Antibody recognition of a periplasmic heavy metal sensor: a design case study

The target was a periplasmic heavy metal sensor from Enhygromyxa salina, possibly one domain of it. The binder was an antibody Fv, its heavy and light chains marked HC and LC. All structures and all changes in binding given here are computed predictions, not measurements. Residues are numbered sequentially along each chain shown.

Target sequence: MFADRVAASPAQEEVMHDATRELFRELRSLKDEAKRSRGDLGAAFGTERLDEERMGELFARHDELLASARKAVVGALAKIHDVLDPNQREQLSRWLGDRGGFGPYRM

Starting design: VH: QVQLQQPGAELVKPGASVKMSCKASGYTFTSYDMTWVKQRPGQGLEWIGDIDPKKGTTNYNEKFKSKATLTVDTSSSTAYMQLRSLTSEDSAVYYCARSYYDYEAYDEGLAYWGQGTSVTVSS VL: DIVLTQSPVSLAVSLGQRATISCRASESLFFLGYLLLYWYQQKPGQAPKLLIYRASFLASGIPARFSGSGSRTDFTLTIHPVEADDVATYYCQQDVSTPGTFGGGTKLEIK

Backbone model:
Amino acid sequence: MFADRVAASPAQEEVMHDATRELFRELRSLKDEAKRSRGDLGAAFGTERLDEERMGELFARHDELLASARKAVVGALAKIHDVLDPNQREQLSRWLGDRGGFGPYRM
Amino acid sequence: QVQLQQPGAELVKPGASVKMSCKASGYTFTSYDMTWVKQRPGQGLEWIGDIDPKKGTTNYNEKFKSKATLTVDTSSSTAYMQLRSLTSEDSAVYYCARSYYDYEAYDEGLAYWGQGTSVTVSS
Amino acid sequence: DIVLTQSPVSLAVSLGQRATISCRASESLFFLGYLLLYWYQQKPGQAPKLLIYRASFLASGIPARFSGSGSRTDFTLTIHPVEADDVATYYCQQDVSTPGTFGGGTKLEIK
């Protein structure tokens, strides 16, 4: 397990758990918002005459969603990094580098 | 030991409001989301909404957005759901359940449930 | 909203045999590297009980005769061997998108 691998203390585990929960909740919310915005884009494209200003507004919102997702990921990583000591950070760095990312390789 | 304690029954009149509680114990209340689920007699489960007790932020099923309000009182480790403008369609059992996410791949989903509050809206 | 369609609505299975319950999602339940599909057992008068999380992992205290499998939209709960204690209604649920919808349920009986 991730926390067991770095020998995280109960206090460190609480911070890591909380940061991860907040990240997934936020990413799910951003995904839901992007899904609704995609629907708006589809509706705008179905009109008799394409409103280029409206399309610009819709793509600008998608850009904002992407920036928000990046900010959320970096924020969570910062919280985890802050709670770990240098040795734990090094172990985690090697583990992440060997696995090549997040997702199904989170253990 | 994680426990979610709900009152067993509420009898209410049409048009009124009811506020039911879900008192949590055995864990750090602010570290886990709380989900509310409706089940009418002989029917399936409906997701109402959830609340992050730390930030107070909520997500609602659009179907329930004008019906339900989710709140928490962190000092008493209690989550609340208020239902307004009650009709016979609101007669159901209402469960609270703790959402659980763990970066270590332990139990996720709704692993801990209250026993439910049976709301009966009588004419 | 993501629609979860369970089949069959009910089934009767002899003790010791295999019960297979299907859940089909209207869109992929794959999110951030996980299949966010959950199975619950509910007996009359009781709260639901988590059986399977993330499509295929046994929840704490659940016997190994329960198993889950599936892909992005097609999921299966398997009970083998079926025991008398398994008489219940089974629900799938997704946690990919708000609202976290449930399937309509599948009632298992012993024949």

The starting design sat mainly on target helices rich in charge, with F24 as a greasy spot among them. On the heavy chain, HC D33, HC D50 and HC D52 formed salt bridges with target arginines R21 and R25, while HC K54 paired with target D18 and E22. HC Y101 and HC Y103 packed around target H17, and HC E104 reached the target's first residues. On the light chain, LC F31 and LC L32 lay against target L27, LC E27 paired with target K35, and LC D95 with target R28. LC S97 hydrogen-bonded to target D32.

1. The first mutant combined HC D52→Y with LC F31→L, and its modelled interaction was weaker than that of the starting design, which stayed the running best. HC D52 had bridged to target R21 and packed on R25; LC F31 had packed on target L27, R28 and K31. The mutant's own pose was too uncertain to say what replaced these contacts. Tyrosine carries no negative charge to offer the arginines, which probably hurt, but the light-chain mutation may have contributed.

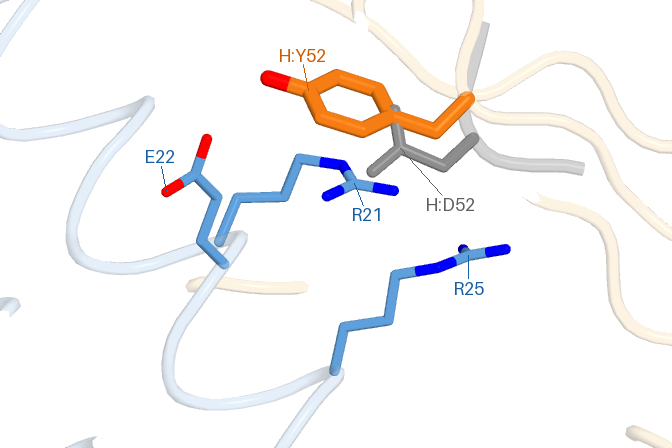
HC D52→Y beside target R21, E22 and R25, with the old side chain gray, the new one orange and the target's residues blue. Only one of the repeated predictions is pictured each time, with dashes for its possible hydrogen bonds; some don't hold up in repeat predictions, and the text doesn't count them.

2. The next mutant carried HC T28→S and HC E104→K. Computed binding was essentially unchanged, and the running best was kept. HC E104 had packed on target M1 and F2, hydrogen-bonded to the backbone of A3, and sat near the like-charged E13. HC K104 instead formed a salt bridge with target D4. One set of contacts seems to have been traded for another of similar worth. Residue HC 28 only grazed target E14 in either form.

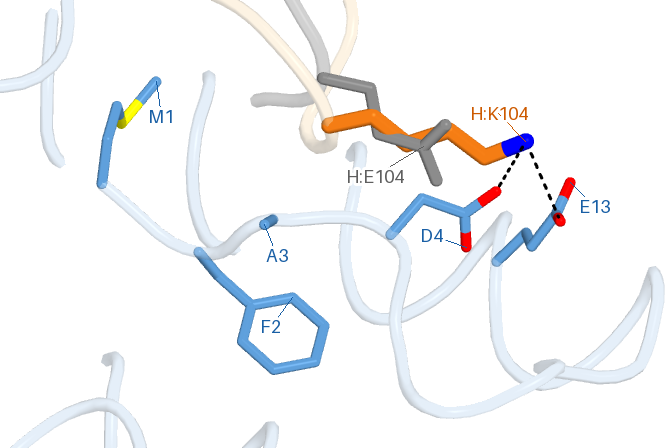
HC E104→K with target M1, F2, A3, D4 and E13.

3. HC E104→D and LC D95→N were then made together, and computed binding went up, so this mutant became the running best. The contacts do not explain the gain. HC D104, one carbon shorter than glutamate, was left with only a slight touch on target M1, and HC Y103 no longer packed on target T20. LC N95 kept hold of target R28, with a hydrogen bond in place of the salt bridge. Which mutation helped cannot be told.

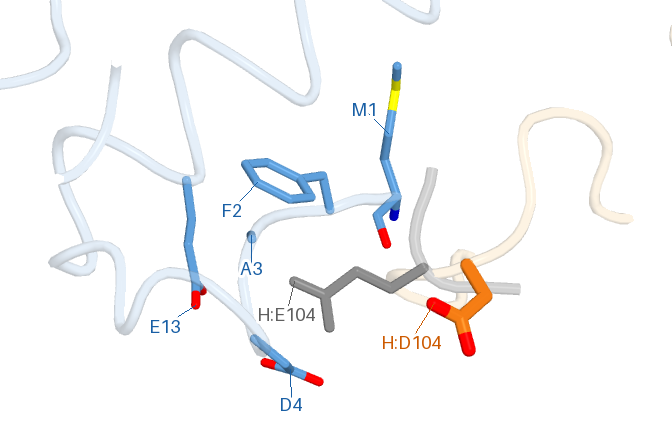
HC E104→D with target M1, F2, A3, D4 and E13.

4. A triple mutant, HC T58→I, HC Y101→N and LC L36→F, gave a weaker modelled interaction and was not carried forward. HC Y101 had packed on target H17; HC N101 touched nothing steadily. Asparagine is small and polar, so it probably could not replace the tyrosine's packing. LC F36 still packed on target F24, as leucine had, but the neighbouring LC F31 lost its own contact there. HC I58 made no lasting contact. The three effects were not separated.

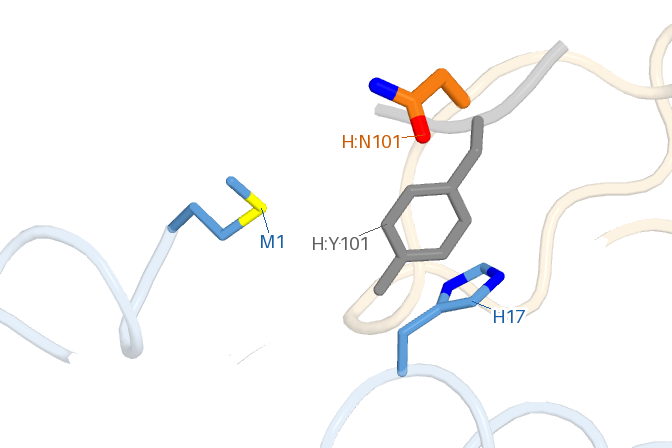
HC Y101→N with target M1 and H17.

5. Three mutations in one loop followed: HC Y101→I, HC Y103→L and HC A105→V. Computed binding rose, and the mutant became the running best. HC Y101 had packed on target H17 and HC Y103 on target E13. Now HC I101 packed on target F24, HC L103 on L23 and F24, and HC V105 on M1. Burying greasy side chains against greasy target residues is a likely reason for the gain, though no single mutation can claim it. There was a cost: HC S31 and HC Y32 lost their contacts with target H17, while HC Y100 gained a hydrogen bond to that residue's backbone.

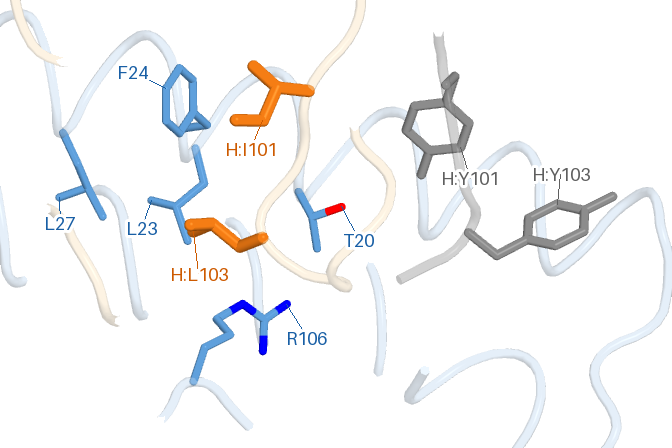
HC Y103→L and HC Y101→I with target T20, L23, F24, L27 and R106, the old binder laid onto the new pose.

6. With HC L103→V and LC F30→V, the modelled interaction weakened, and the running best stood. HC L103 had packed on target L23 and F24, whereas HC V103 merely brushed T20. Valine is smaller than leucine and probably filled the site less well. The hydrogen bond from HC Y100 to the backbone of target H17 also vanished. LC residue 30 had no steady contact before or after.

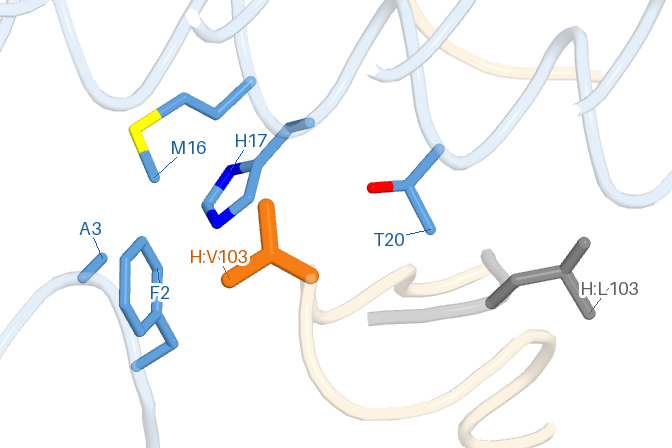
HC L103→V with target F2, A3, M16, H17 and T20, the old binder laid onto the new pose.

7. HC I101→V and LC S97→Y together made the modelled interaction much weaker, so the mutant was dropped. HC V101 lost the packing on target F24 that isoleucine had supplied, perhaps because it is smaller. LC S97 had hydrogen-bonded to target K31 and D32; LC Y97 packed on K31 and K35 instead. The whole pose shifted, costing HC Y100 its contacts with target H17 and R21, so the damage cannot be pinned on one mutation.

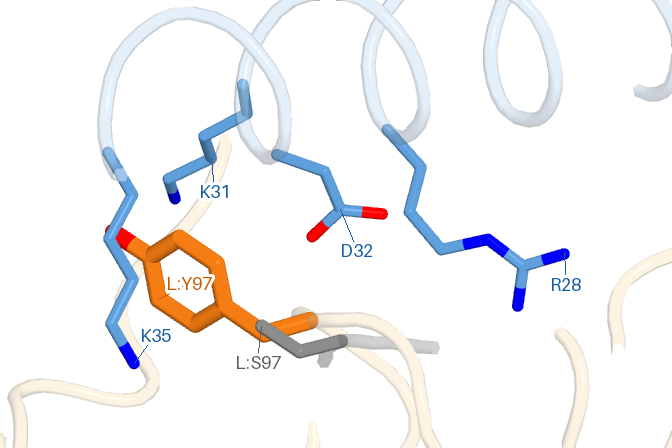
LC S97→Y with target R28, K31, D32 and K35.

8. Another triple mutant joined HC Y32→W, HC D104→N and LC S97→E; computed binding went down, and the running best was retained. HC D104 had by now settled against target M1 and F2, with hydrogen bonds to the backbone of F2 and A3. HC N104 kept M1 and the F2 bond only. LC E97 gained salt bridges with target K31 and K35 but came close to D32, and that like charge may have offset the benefit. HC W32 touched target R21 as lightly as tyrosine had.

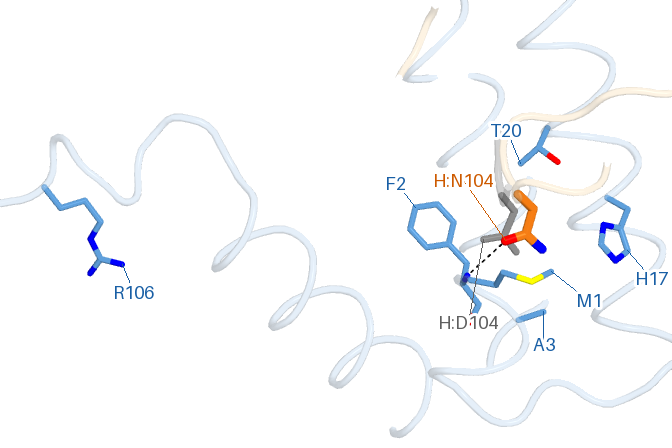
HC D104→N with target M1, F2, A3, H17, T20 and R106.

9. HC Y106→G and LC V96→A brought a stronger modelled interaction, and this mutant became the running best. The direct contacts hardly account for it. HC Y106 had made no steady contact, and HC G106 only skimmed target F24. LC A96 kept the backbone hydrogen bond to target K31 that valine had made. Nearby, HC Y100 moved off target R21 and both packed on and hydrogen-bonded to H17, while the backbone of HC S31 bonded to H17 instead of R21.

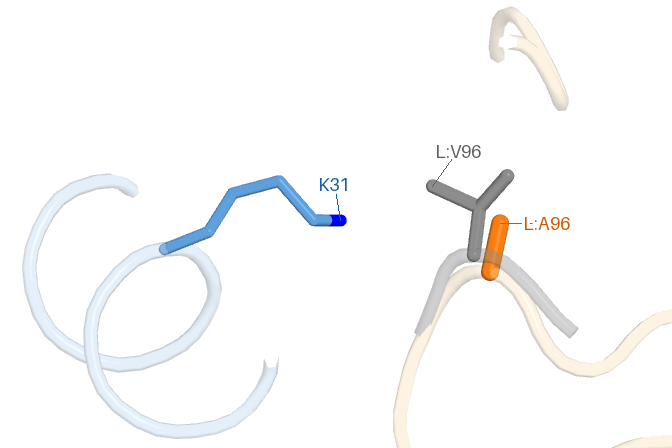
LC V96→A with target K31.

10. In the mutant with HC D50→Q and HC I101→W, computed binding fell, and the running best was unchanged. HC D50 had held target R25 by a salt bridge; HC Q50 hydrogen-bonded to R28 instead. HC W101 spread over target H17, T20, R21 and F24, where isoleucine had packed on F24 alone. More contact did not mean stronger predicted binding here. Losing a negative charge among the target's arginines may be part of the reason.

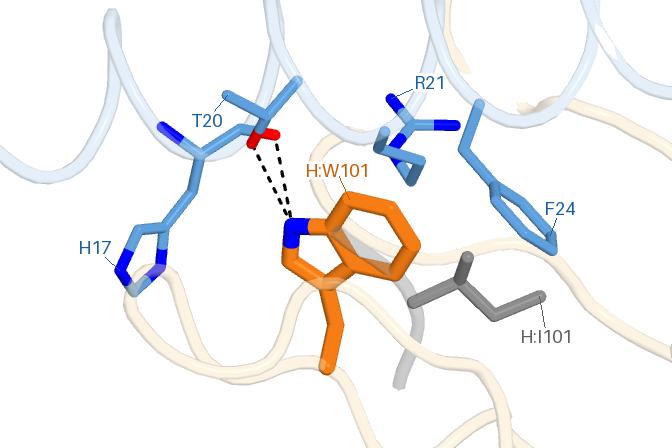
HC I101→W with target H17, T20, R21 and F24.

11. HC Y100→L and HC L103→I weakened the modelled interaction, and neither was kept. HC L100 still packed on target H17 but could not form tyrosine's side-chain hydrogen bond, a probable part of the loss. HC I103 held on to target T20 and L23 but gave up F24 and F102. The salt bridge between HC D107 and target R28 was lost as well.

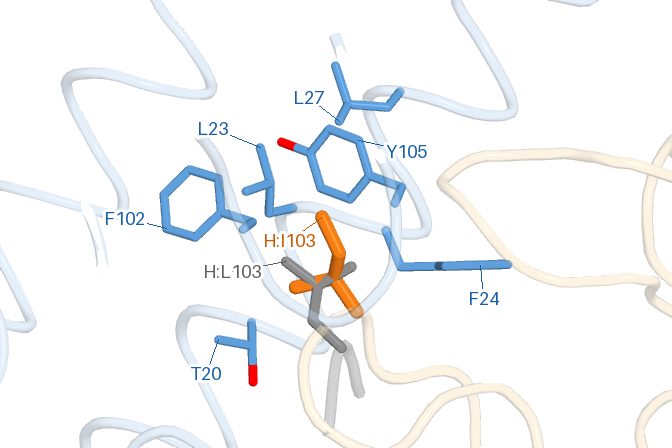
HC L103→I with target T20, L23, F24, L27, F102 and Y105.

12. HC I51→W and HC Y100→M made computed binding drop sharply, leaving the running best in place. HC M100 lost both the packing and the hydrogen bond to target H17, and methionine's side chain, like leucine's, cannot replace that tyrosine bond. HC W51 had no steady target contact, yet nearby HC D52 and HC K54 lost packing on target R25 and D18. A bulky tryptophan might have disturbed them, but the two mutations were not tested apart.

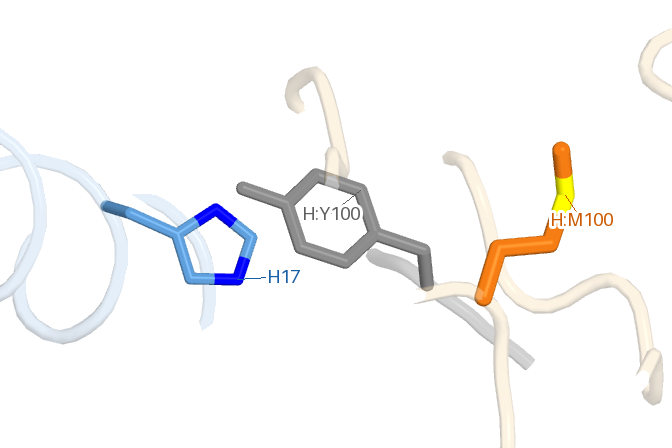
HC Y100→M with target H17.

13. HC D52→K, paired with LC S97→G, also gave a much weaker modelled interaction and was rejected. HC D52 had bridged to target R21 and packed on R25. HC K52 put a positive charge near those arginines, where repulsion is the likely result, and it made only slight contact with R21 and E22. LC G97 has no side chain to hydrogen-bond with target D32, so it too may have contributed.

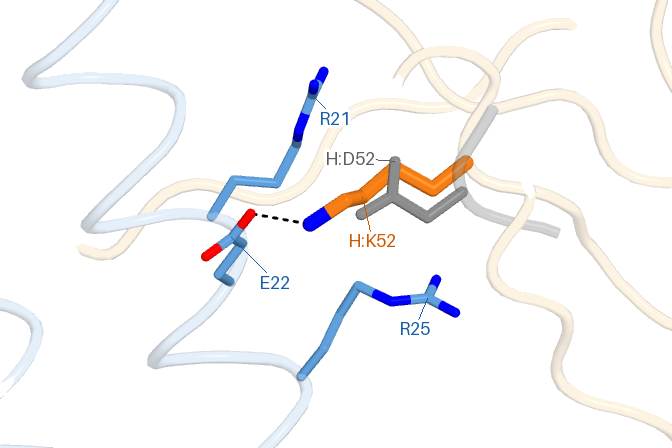
HC D52→K with target R21, E22 and R25.

14. HC D104→M and LC L36→F lowered computed binding, and the running best was not replaced. HC D104 had packed on target M1 and hydrogen-bonded to the backbone of F2. HC M104 packed on F2, M16 and T20 but could not make that bond, which may have mattered more than the added packing. LC F36 still packed on target F24, and the HC D107 salt bridge with target R28 was lost.

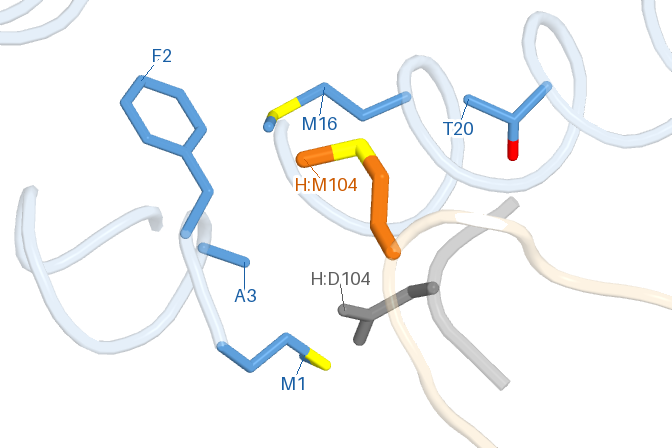
HC D104→M with target M1, F2, A3, M16 and T20.

The overall best was therefore the mutant carrying HC Y106→G and LC V96→A on top of the earlier gains. It differed from the starting design by HC Y101→I, Y103→L, E104→D, A105→V and Y106→G, and LC D95→N and V96→A. Its predicted binding was far stronger than the starting design's, though its modelled interface was only moderately certain.

Final design: VH: QVQLQQPGAELVKPGASVKMSCKASGYTFTSYDMTWVKQRPGQGLEWIGDIDPKKGTTNYNEKFKSKATLTVDTSSSTAYMQLRSLTSEDSAVYYCARSYIDLDVGDEGLAYWGQGTSVTVSS VL: DIVLTQSPVSLAVSLGQRATISCRASESLFFLGYLLLYWYQQKPGQAPKLLIYRASFLASGIPARFSGSGSRTDFTLTIHPVEADDVATYYCQQNASTPGTFGGGTKLEIK

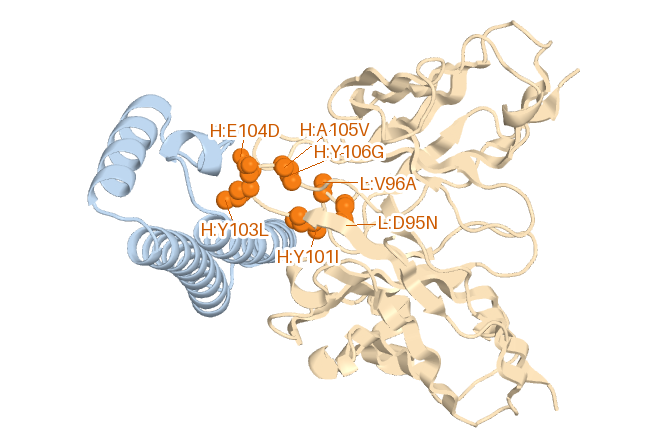
The whole final complex, target pale blue and binder pale orange, with the side chains that differ from the start as orange spheres.

What this target wants, as far as the predictions show, is negative charge facing its arginines and a compact greasy contact at F24. They favor keeping aspartate at HC 50 and HC 52, since every mutant that lost either was weaker, though each carried a second mutation. HC D33 and HC K54, which pair with target R21 and R25 and with D18, look worth keeping but were never varied. At HC 100 they favor tyrosine, which can both pack on and hydrogen-bond to target H17; leucine and methionine appeared only in weaker mutants. At HC 101 isoleucine is favored over asparagine, valine and tryptophan, and at HC 103 leucine over valine and isoleucine. At HC 104 aspartate is the best supported choice, with asparagine and methionine less favored. On the light chain, serine at LC 97 suits target D32 better than tyrosine, glutamate or glycine appeared to, and phenylalanine at LC 31 and leucine at LC 36 are the safer choices. Above all, the predictions advise against positive charge beside R21 and R25, and against counting contacts as if more were always better. Because nearly every position was changed alongside others, these preferences are leads to test singly, not settled rules.